A minibinder for an Aliiroseovarius thermonuclease

Our target was a thermonuclease from Aliiroseovarius, or possibly one domain of it. The site was a mostly helical surface, with hydrophobic side chains set among charged ones.

Target sequence: MVLAFLFLSACQEEPKKMTAASAPPSSCDIIRVVDGDTVKAICHGREQNLRLLGFDTPETFRSRCPDEKALGKIATNHLRKLIENAQEVLPVTGRPDKYRRLLTRLYIDGRDVAEIMIEAGLAVPYHGEKRINWCDRLAGRKQVPLG

Starting binder, 94 residues: NKRKEFEEAAKKVEESLKNAGEKPFEKILAQLAELEKSPGKINKSANSALDLAVEQIKKAEKAKGKDLPDEEKALGRVYARQRLAQLKARIEAQ

Predicted starting complex, target first:
Amino acid sequence: MVLAFLFLSACQEEPKKMTAASAPPSSCDIIRVVDGDTVKAICHGREQNLRLLGFDTPETFRSRCPDEKALGKIATNHLRKLIENAQEVLPVTGRPDKYRRLLTRLYIDGRDVAEIMIEAGLAVPYHGEKRINWCDRLAGRKQVPLG
Amino acid sequence: NKRKEFEEAAKKVEESLKNAGEKPFEKILAQLAELEKSPGKINKSANSALDLAVEQIKKAEKAKGKDLPDEEKALGRVYARQRLAQLKARIEAQ
């Protein structure tokens, strides 16, 4: 006599989102800014890291010098304020990168966040090439605009 | 002439960044405040980020004076240079 127990796990109501209501499949609700070009979001009920396309910001955790860390913290705070103060935040997610982050174009009130961050001098254009050395850029004497 | 006034004030800011004193950031803030009297537009989002950095640096300098840790000194340098770049762009847009 064989008793087969089928356990049907009924999931209860999922927790409330921290941001605006969900939309089509590219919709994610951003829950935290990790650094100036990376955010954490809930996408279809799962946590995901989103790497924001089009720009690069100085490192905070793996910075090579104090000036890089300082500018990286400013960029992080700026991105957080942009998201918190926005009327509309639209992440358009794509394929994951090799670190399992979703490559994401982020629009804040209809503007590409890459443009906003670069115009503010907190980032440089970036499309997957070799990253600049932020310490050299920030310490440069002749030809280093803080862009 | 506003361009010459900016260049003179920017030079003083850079000198203040090189020369240690009792409260060097307080002096730098005063110098930047004179530059901000110039008319023109500044990116409002960048201003919000700089406002948070200013408050962090002011709090640290009040507590520690010239004994600011290297991280807060770096924040002060970066703030000042970022602010100068924004103000220079404003002058050049006129």
């Amino acid at each position: 006599m064989v008793l087969a127990f089928l356990f049907l796990s009924a999931c209860q109501e999922e927790p409330k989102k921290m941001t605006a209501a969900s939309a089509p499949p590219s919709s994610c609700d951003i829950i935290r800014v990790v650094d100036g070009d990376t955010v954490k979001a809930i996408c279809h009920g799962r946590e995901q890291n989103l790497r924001l396309l089009g720009f690069d910001t100085p490192e905070t955790f793996r910075s090579r010098c104090p000036d890089e860390k300082a500018l990286g913290k400013i960029a992080t705070n700026h991105l957080r304020k942009l998201i918190e103060n926005a009327q509309e935040v639209l992440p358009v997610t794509g394929r994951p990168d090799k670190y399992r982050r979703l490559l994401t174009r982020l629009y804040i009130d209809g503007r590409d966040v890459a443009e906003i961050m670069i115009e503010a001098g907190l980032a440089v254009p970036y499309h997957g090439e070799k990253r600049i050395n932020w310490c050299d850029r920030l310490a440069g004497r002749k030809q280093v605009p803080l862009g | 002439n506003k361009r010459k006034e900016f260049e003179e004030a920017a030079k003083k800011v850079e000198e203040s960044l090189k020369n240690a004193g009792e409260k060097p950031f307080e002096k730098i803030l005063a110098q930047l405040a004179e530059l901000e009297k110039s008319p023109g537009k500044i990116n409002k989002s960048a201003n919000s980020a700089l406002d948070l950095a200013v408050e962090q640096i002011k709090k640290a300098e009040k507590a520690k004076g010239k004994d600011l840790p290297d991280e807060e000194k770096a924040l002060g340098r970066v703030y000042a240079r970022q602010r100068l770049a924004q103000l220079k762009a404003r002058i050049e847009a006129q």

At the outset, binder helix 3 lay against target Ile74, His78 and Lys81, while helix 4 ran from target Pro66 to Ile74. Nothing was assayed; every structure and effect on binding was a model's prediction. Each step made one or more swaps in the best design so far, which we will call the template.

Step 1. With E71D, R77S and Q86S on the binder, predicted affinity decreased relative to the template. Binder Arg77 had formed a salt bridge with target Asp67, whereas Glu71 and Gln86 only grazed target Lys69 and Ala120. Losing the charge pair was a plausible cause, but the variant could not be placed reliably.

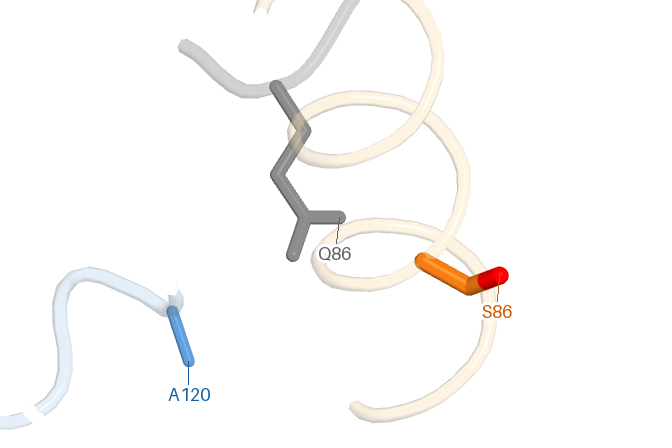
Q86S near target Ala120, overlaid on the earlier pose, with the old side chain gray, the new one orange and the target blue. In every panel, a dashed line is a polar contact in that particular model; the discussion ignores those that don't recur across predictions.

Step 2. The S45L variant was predicted to bind less avidly than the template. Binder Ser45, on helix 3, had no lasting partner, and the variant's pose was uncertain, so the contacts left this result unexplained.

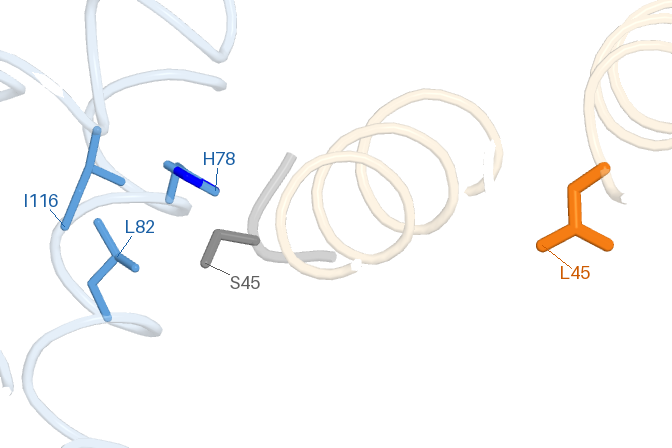
S45L overlaid on the earlier pose, near target His78, Leu82 and Ile116.

Step 3. Modelled binding under A74K was impaired. Binder Ala74, on helix 4, had nestled against target Pro66 and Asp67. Lysine might have paired with that aspartate, but no dependable pose emerged, suggesting too little room for a long side chain.

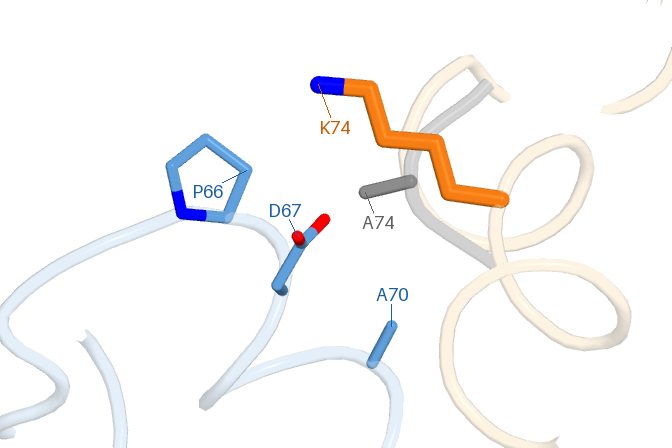
A74K beside target Pro66, Asp67 and Ala70.

Step 4. With L52N and R81I installed, the design was expected to be an inferior binder. Binder Leu52 had rested on target Lys81, and binder Arg81 had brushed target Asp67 and Leu138. Less packing or the loss of a positive charge near the aspartate could have mattered, though the new arrangement was unclear.

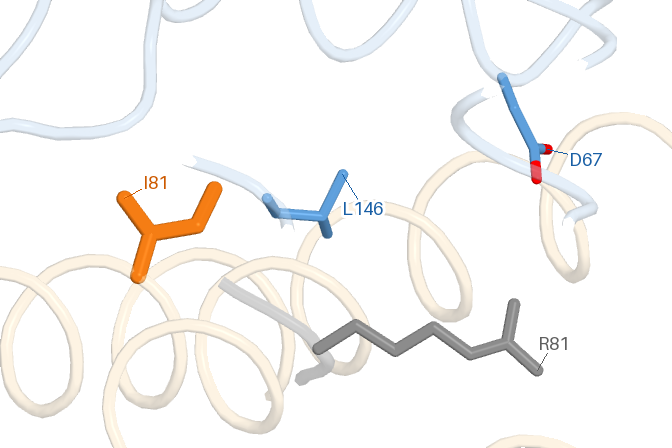
R81I overlaid on the earlier pose, near target Asp67 and Leu146.

Step 5. The computed affinity of the A74V, R77V variant came out behind the template's. One valine put a branched side chain where binder Ala74 had met target Pro66 and Asp67; the other removed the salt bridge to that aspartate. Either could explain why the binder found no settled position.

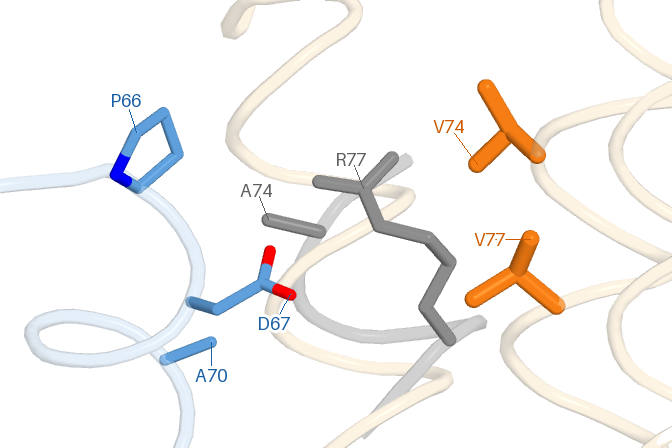
A74V and R77V overlaid on the earlier pose, near target Pro66, Asp67 and Ala70.

Step 6. Swapping in L75V and A85V lowered predicted affinity. On helix 4, binder Leu75 had covered target Ala70 and Ile74, while Ala85 had no regular contact. Valine reaches less far than leucine and suits a helix less well than either original residue, but without a trustworthy pose these explanations remained guesses.

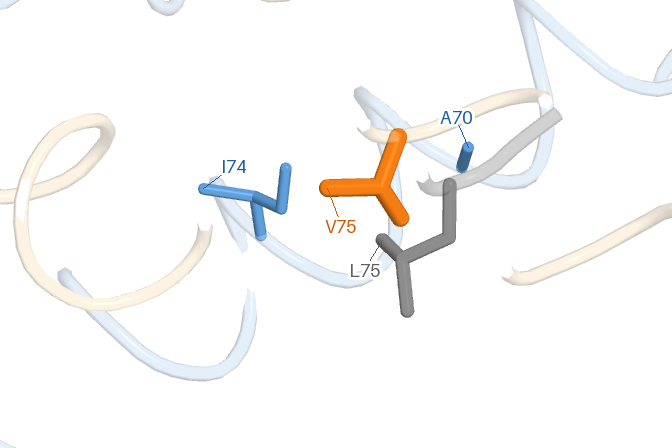
L75V beside target Ala70 and Ile74.

Step 7. The D70E variant was expected to bind more avidly than the template. Binder Asp70, on helix 4, had made no consistent contact, whereas glutamate leaned against target Pro66. Since the charge was unchanged, the gain probably came from longer reach or glutamate's greater liking for helices. This became the template.

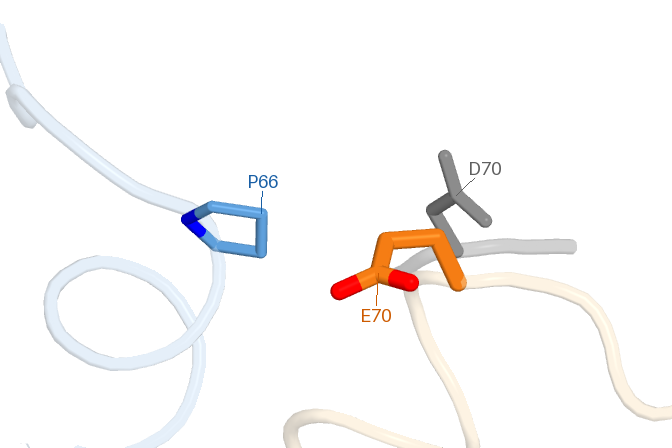
D70E beside target Pro66.

Step 8. Under N43Y, E70A and R81W, predicted binding was severely impaired. Binder Asn43 had skimmed target Glu119, Glu70 had met target Pro66, and Arg81 by now lay against target Leu138 and hydrogen-bonded to its backbone. The swaps added bulky rings and shortened the glutamate, but with the pose unresolved, none could be singled out.

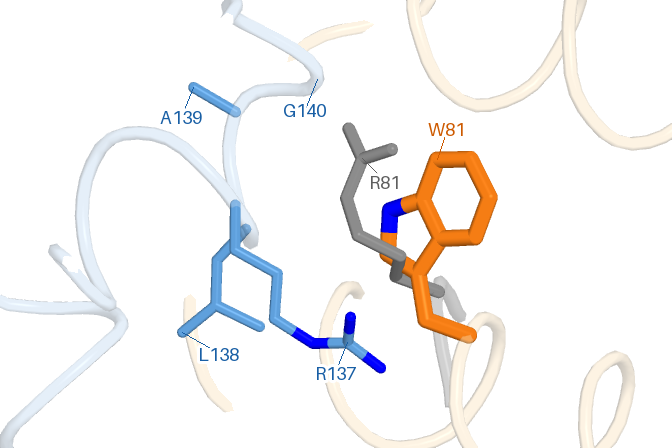
R81W beside target Arg137, Leu138, Ala139 and Gly140.

Step 9. With E36N, D67N and R90K installed, the binder was modelled as inferior. These binder positions, in helix 2, a loop and helix 4, had no persistent hold on the target. The variant's placement was doubtful, and the contacts offered no explanation.

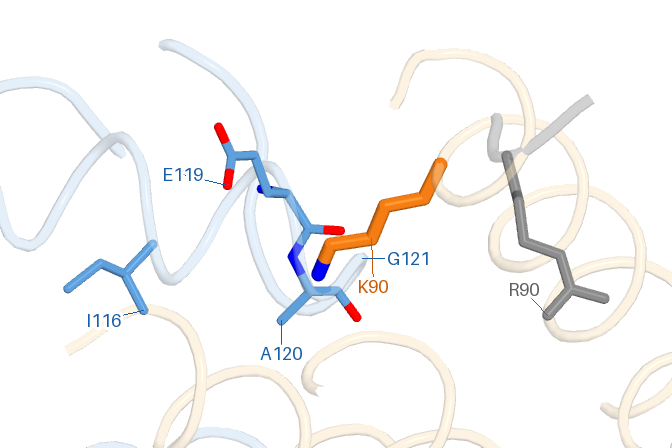
R90K overlaid on the earlier pose, near target Ile116, Glu119, Ala120 and Gly121.

Step 10. The predicted affinity of the A46P, L52E, Q82L variant came out ahead, and all three swaps were carried forward. Where binder Leu52 had by now only grazed target Lys81, glutamate formed a salt bridge to it and a hydrogen bond to target Asn77, which binder Ala49 also reached. Meanwhile, binder Pro46 lost alanine's contact with target Ala120, and binder Leu82 rested on target Gly121 without glutamine's hydrogen bond to that backbone or its contact with target Leu71. Glu52 looked chemically well matched, but its effect was not isolated.

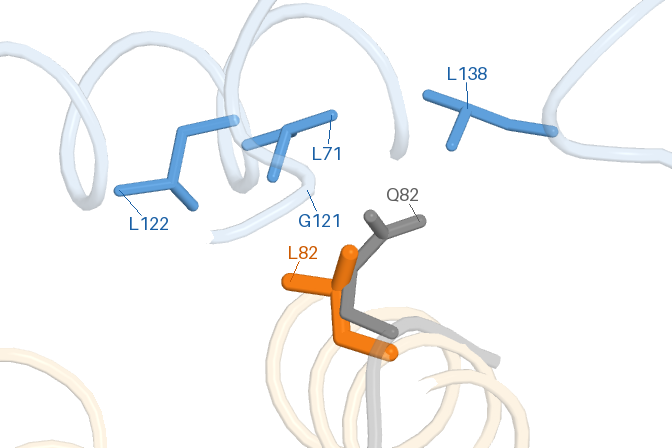
Q82L among target Leu71, Gly121, Leu122 and Leu138.

Step 11. With P46A and N47D on the binder, computed affinity increased, giving a new template. The restored Ala46 touched target His78, where proline had lacked a partner; binder position 47 stayed out of contact. Both swaps may have steadied the start of helix 3, since alanine favors helices and aspartate suits their amino ends.

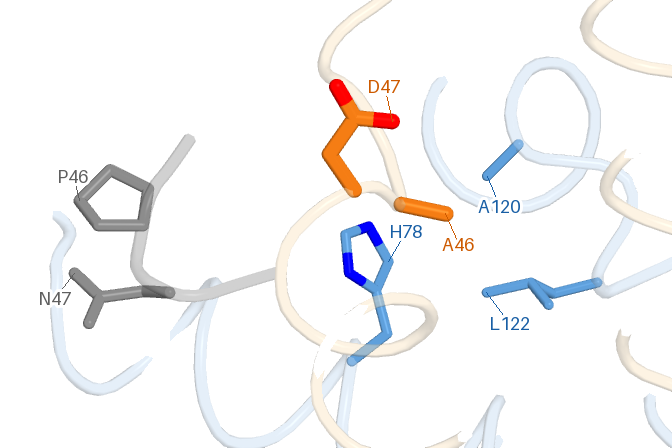
P46A and N47D near target His78, Ala120 and Leu122, with the old binder overlaid on the new pose.

Step 12. The N43S, S45Q, L82Q variant was predicted to bind more avidly and became the template. In the binder's loop, Asn43 had hardly reached target Glu119, but serine hydrogen-bonded to both Glu119 and Arg111. Binder Gln45 replaced glancing contacts with packing against target Leu82 and Ile116 and a backbone hydrogen bond to His78. Binder Gln82 gave up leucine's contact with target Leu122 but regained the bond to Gly121. Binder Ile42 and Ala46 also settled onto target Glu119, and Ala46 onto target Ala120, suggesting that the whole region seated more closely.

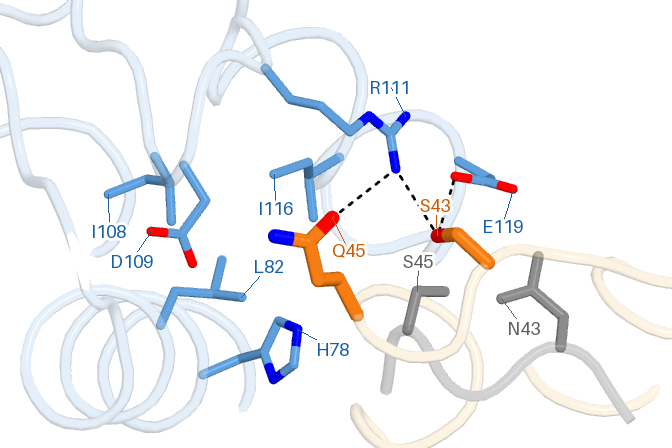
S45Q and N43S near target His78, Leu82, Arg111, Ile116 and Glu119.

Step 13. Modelled binding under E52H, E70R and A74L was greatly impaired, with no credible pose. Histidine removed the negative charge facing target Lys81, arginine reversed the charge beside target Pro66, and leucine added bulk against target Pro66 and Asp67. Any of these could have contributed.

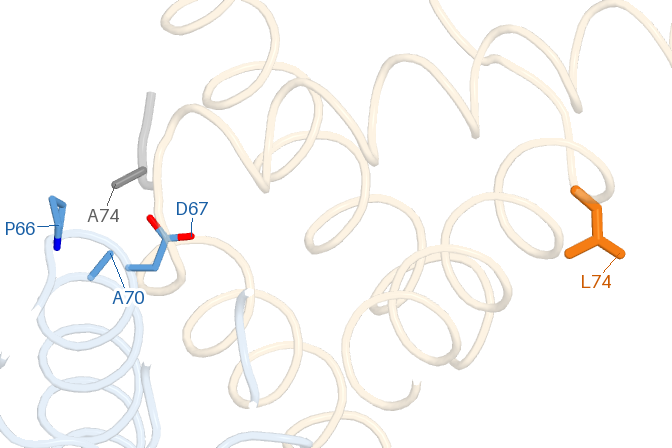
A74L overlaid on the earlier pose, near target Pro66, Asp67 and Ala70.

Step 14. With S43F installed, the design was predicted to be a far inferior binder. Phenylalanine lost serine's hydrogen bonds to target Arg111 and Glu119 and found no replacement. Binder Ile42 also let go of target Glu119, and binder Gln45 lost its bond to target His78 and its contact with target Leu82. This lone swap suggested that the small polar residue anchored its neighbors too.

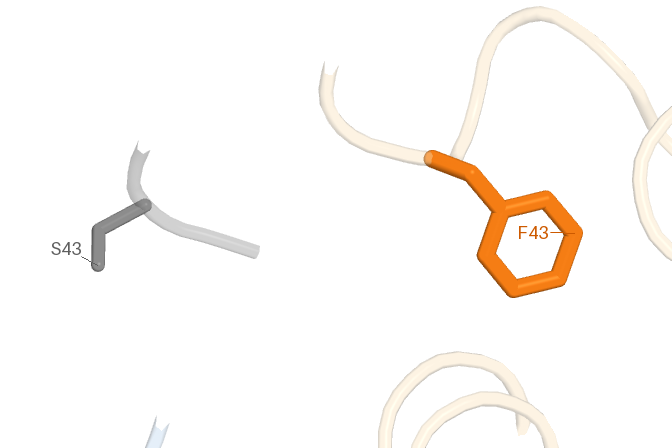
S43F, with the old binder overlaid on the new pose and no target residue close enough to draw.

Step 15. The computed affinity of the A46I, E52L variant came out far behind the template's. Binder Ala46 had sat against target Glu119 and Ala120, where isoleucine may have been too large, and leucine could not reproduce Glu52's polar bonds to target Asn77 and Lys81. How the variant would sit remained uncertain.

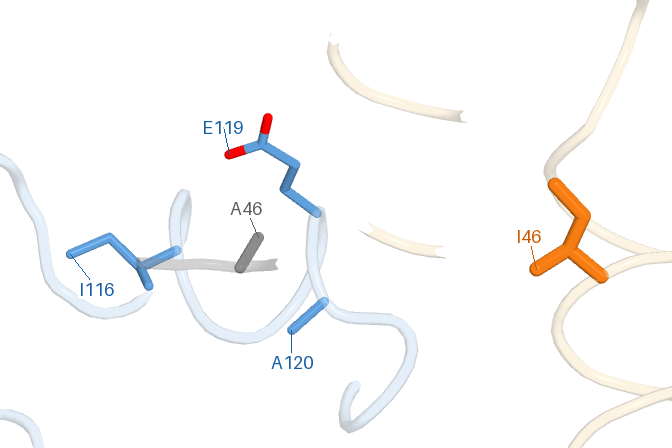
A46I overlaid on the earlier pose, near target Ile116, Glu119 and Ala120.

Step 16. With A46Y and Q86V on the binder, predicted affinity fell sharply. Tyrosine may have crowded target Glu119 and Ala120, while valine's side chain could not supply binder Gln86's hydrogen bond to the Ala120 backbone. No reliable structure distinguished these possibilities.

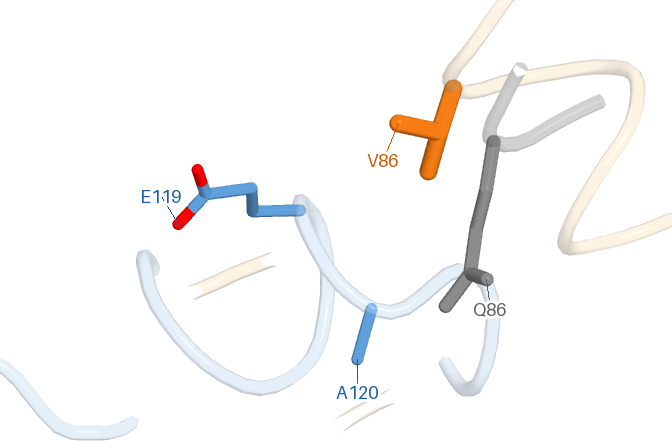
Q86V overlaid on the earlier pose, near target Glu119 and Ala120.

Step 17. The A74M, Q82W variant was expected to bind far less avidly than the template. Binder Ala74 had fitted against target Pro66 and Asp67, and Gln82 had touched target Leu71 while bonding to the Gly121 backbone. Both replacements were larger, so crowding was plausible, though the pose was undetermined.

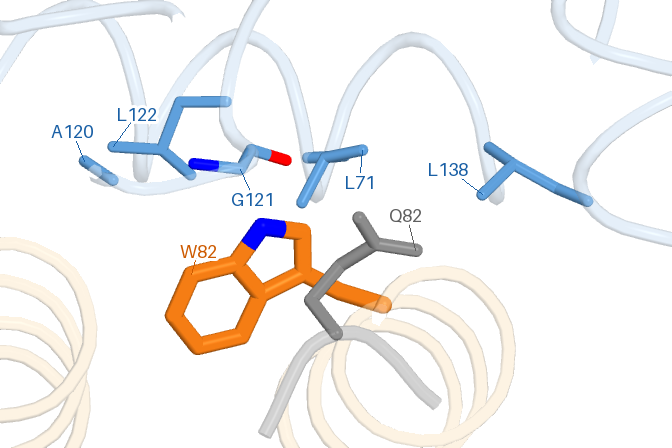
Q82W among target Leu71, Ala120, Gly121, Leu122 and Leu138.

The best design overall came from step 12 and differed from the start by N43S, S45Q, N47D, L52E and D70E. Its predicted binding was far better than the start's, and its interface was modelled with confidence.

Final binder: NKRKEFEEAAKKVEESLKNAGEKPFEKILAQLAELEKSPGKISKQADSALDEAVEQIKKAEKAKGKDLPEEEKALGRVYARQRLAQLKARIEAQ

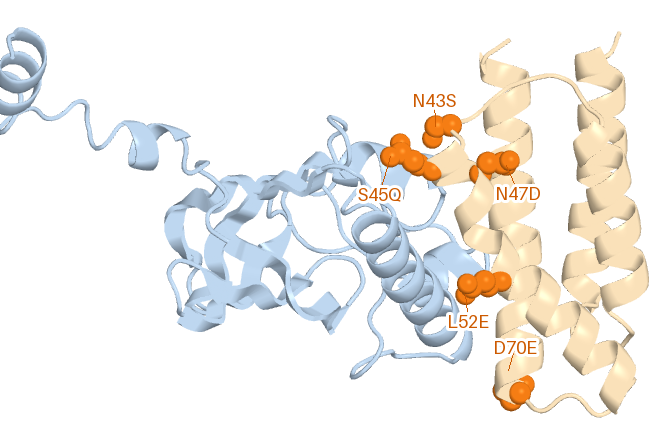
The final complex, with the target pale blue, the binder pale orange and side chains that differ from the start as orange spheres.

So what did this target want? In the binder's loop and helix 3, the predictions favored a small hydrogen-bonding residue at 43 for target Arg111 and Glu119, glutamine at 45 against target Leu82 and Ile116, alanine at 46, and glutamate at 52 for target Asn77 and Lys81. Nonpolar binder residues at 49, 50, 53, 75 and 78 covered target Leu71, Ile74, His78 and Leu122.

Along helix 4, they favored glutamate at 70 and alanine at 74 beside target Pro66, arginine at 77 for target Asp67, and long hydrogen-bond donors at 81, 82 and 86 for the target's backbone. They argued against bulk at binder positions 43, 46 and 74, leucine at 45, and giving up the salt bridges. The evidence was most direct where swaps were made alone, at 43, 45, 70 and 74; the other preferences were inferred from grouped swaps and modelled contacts.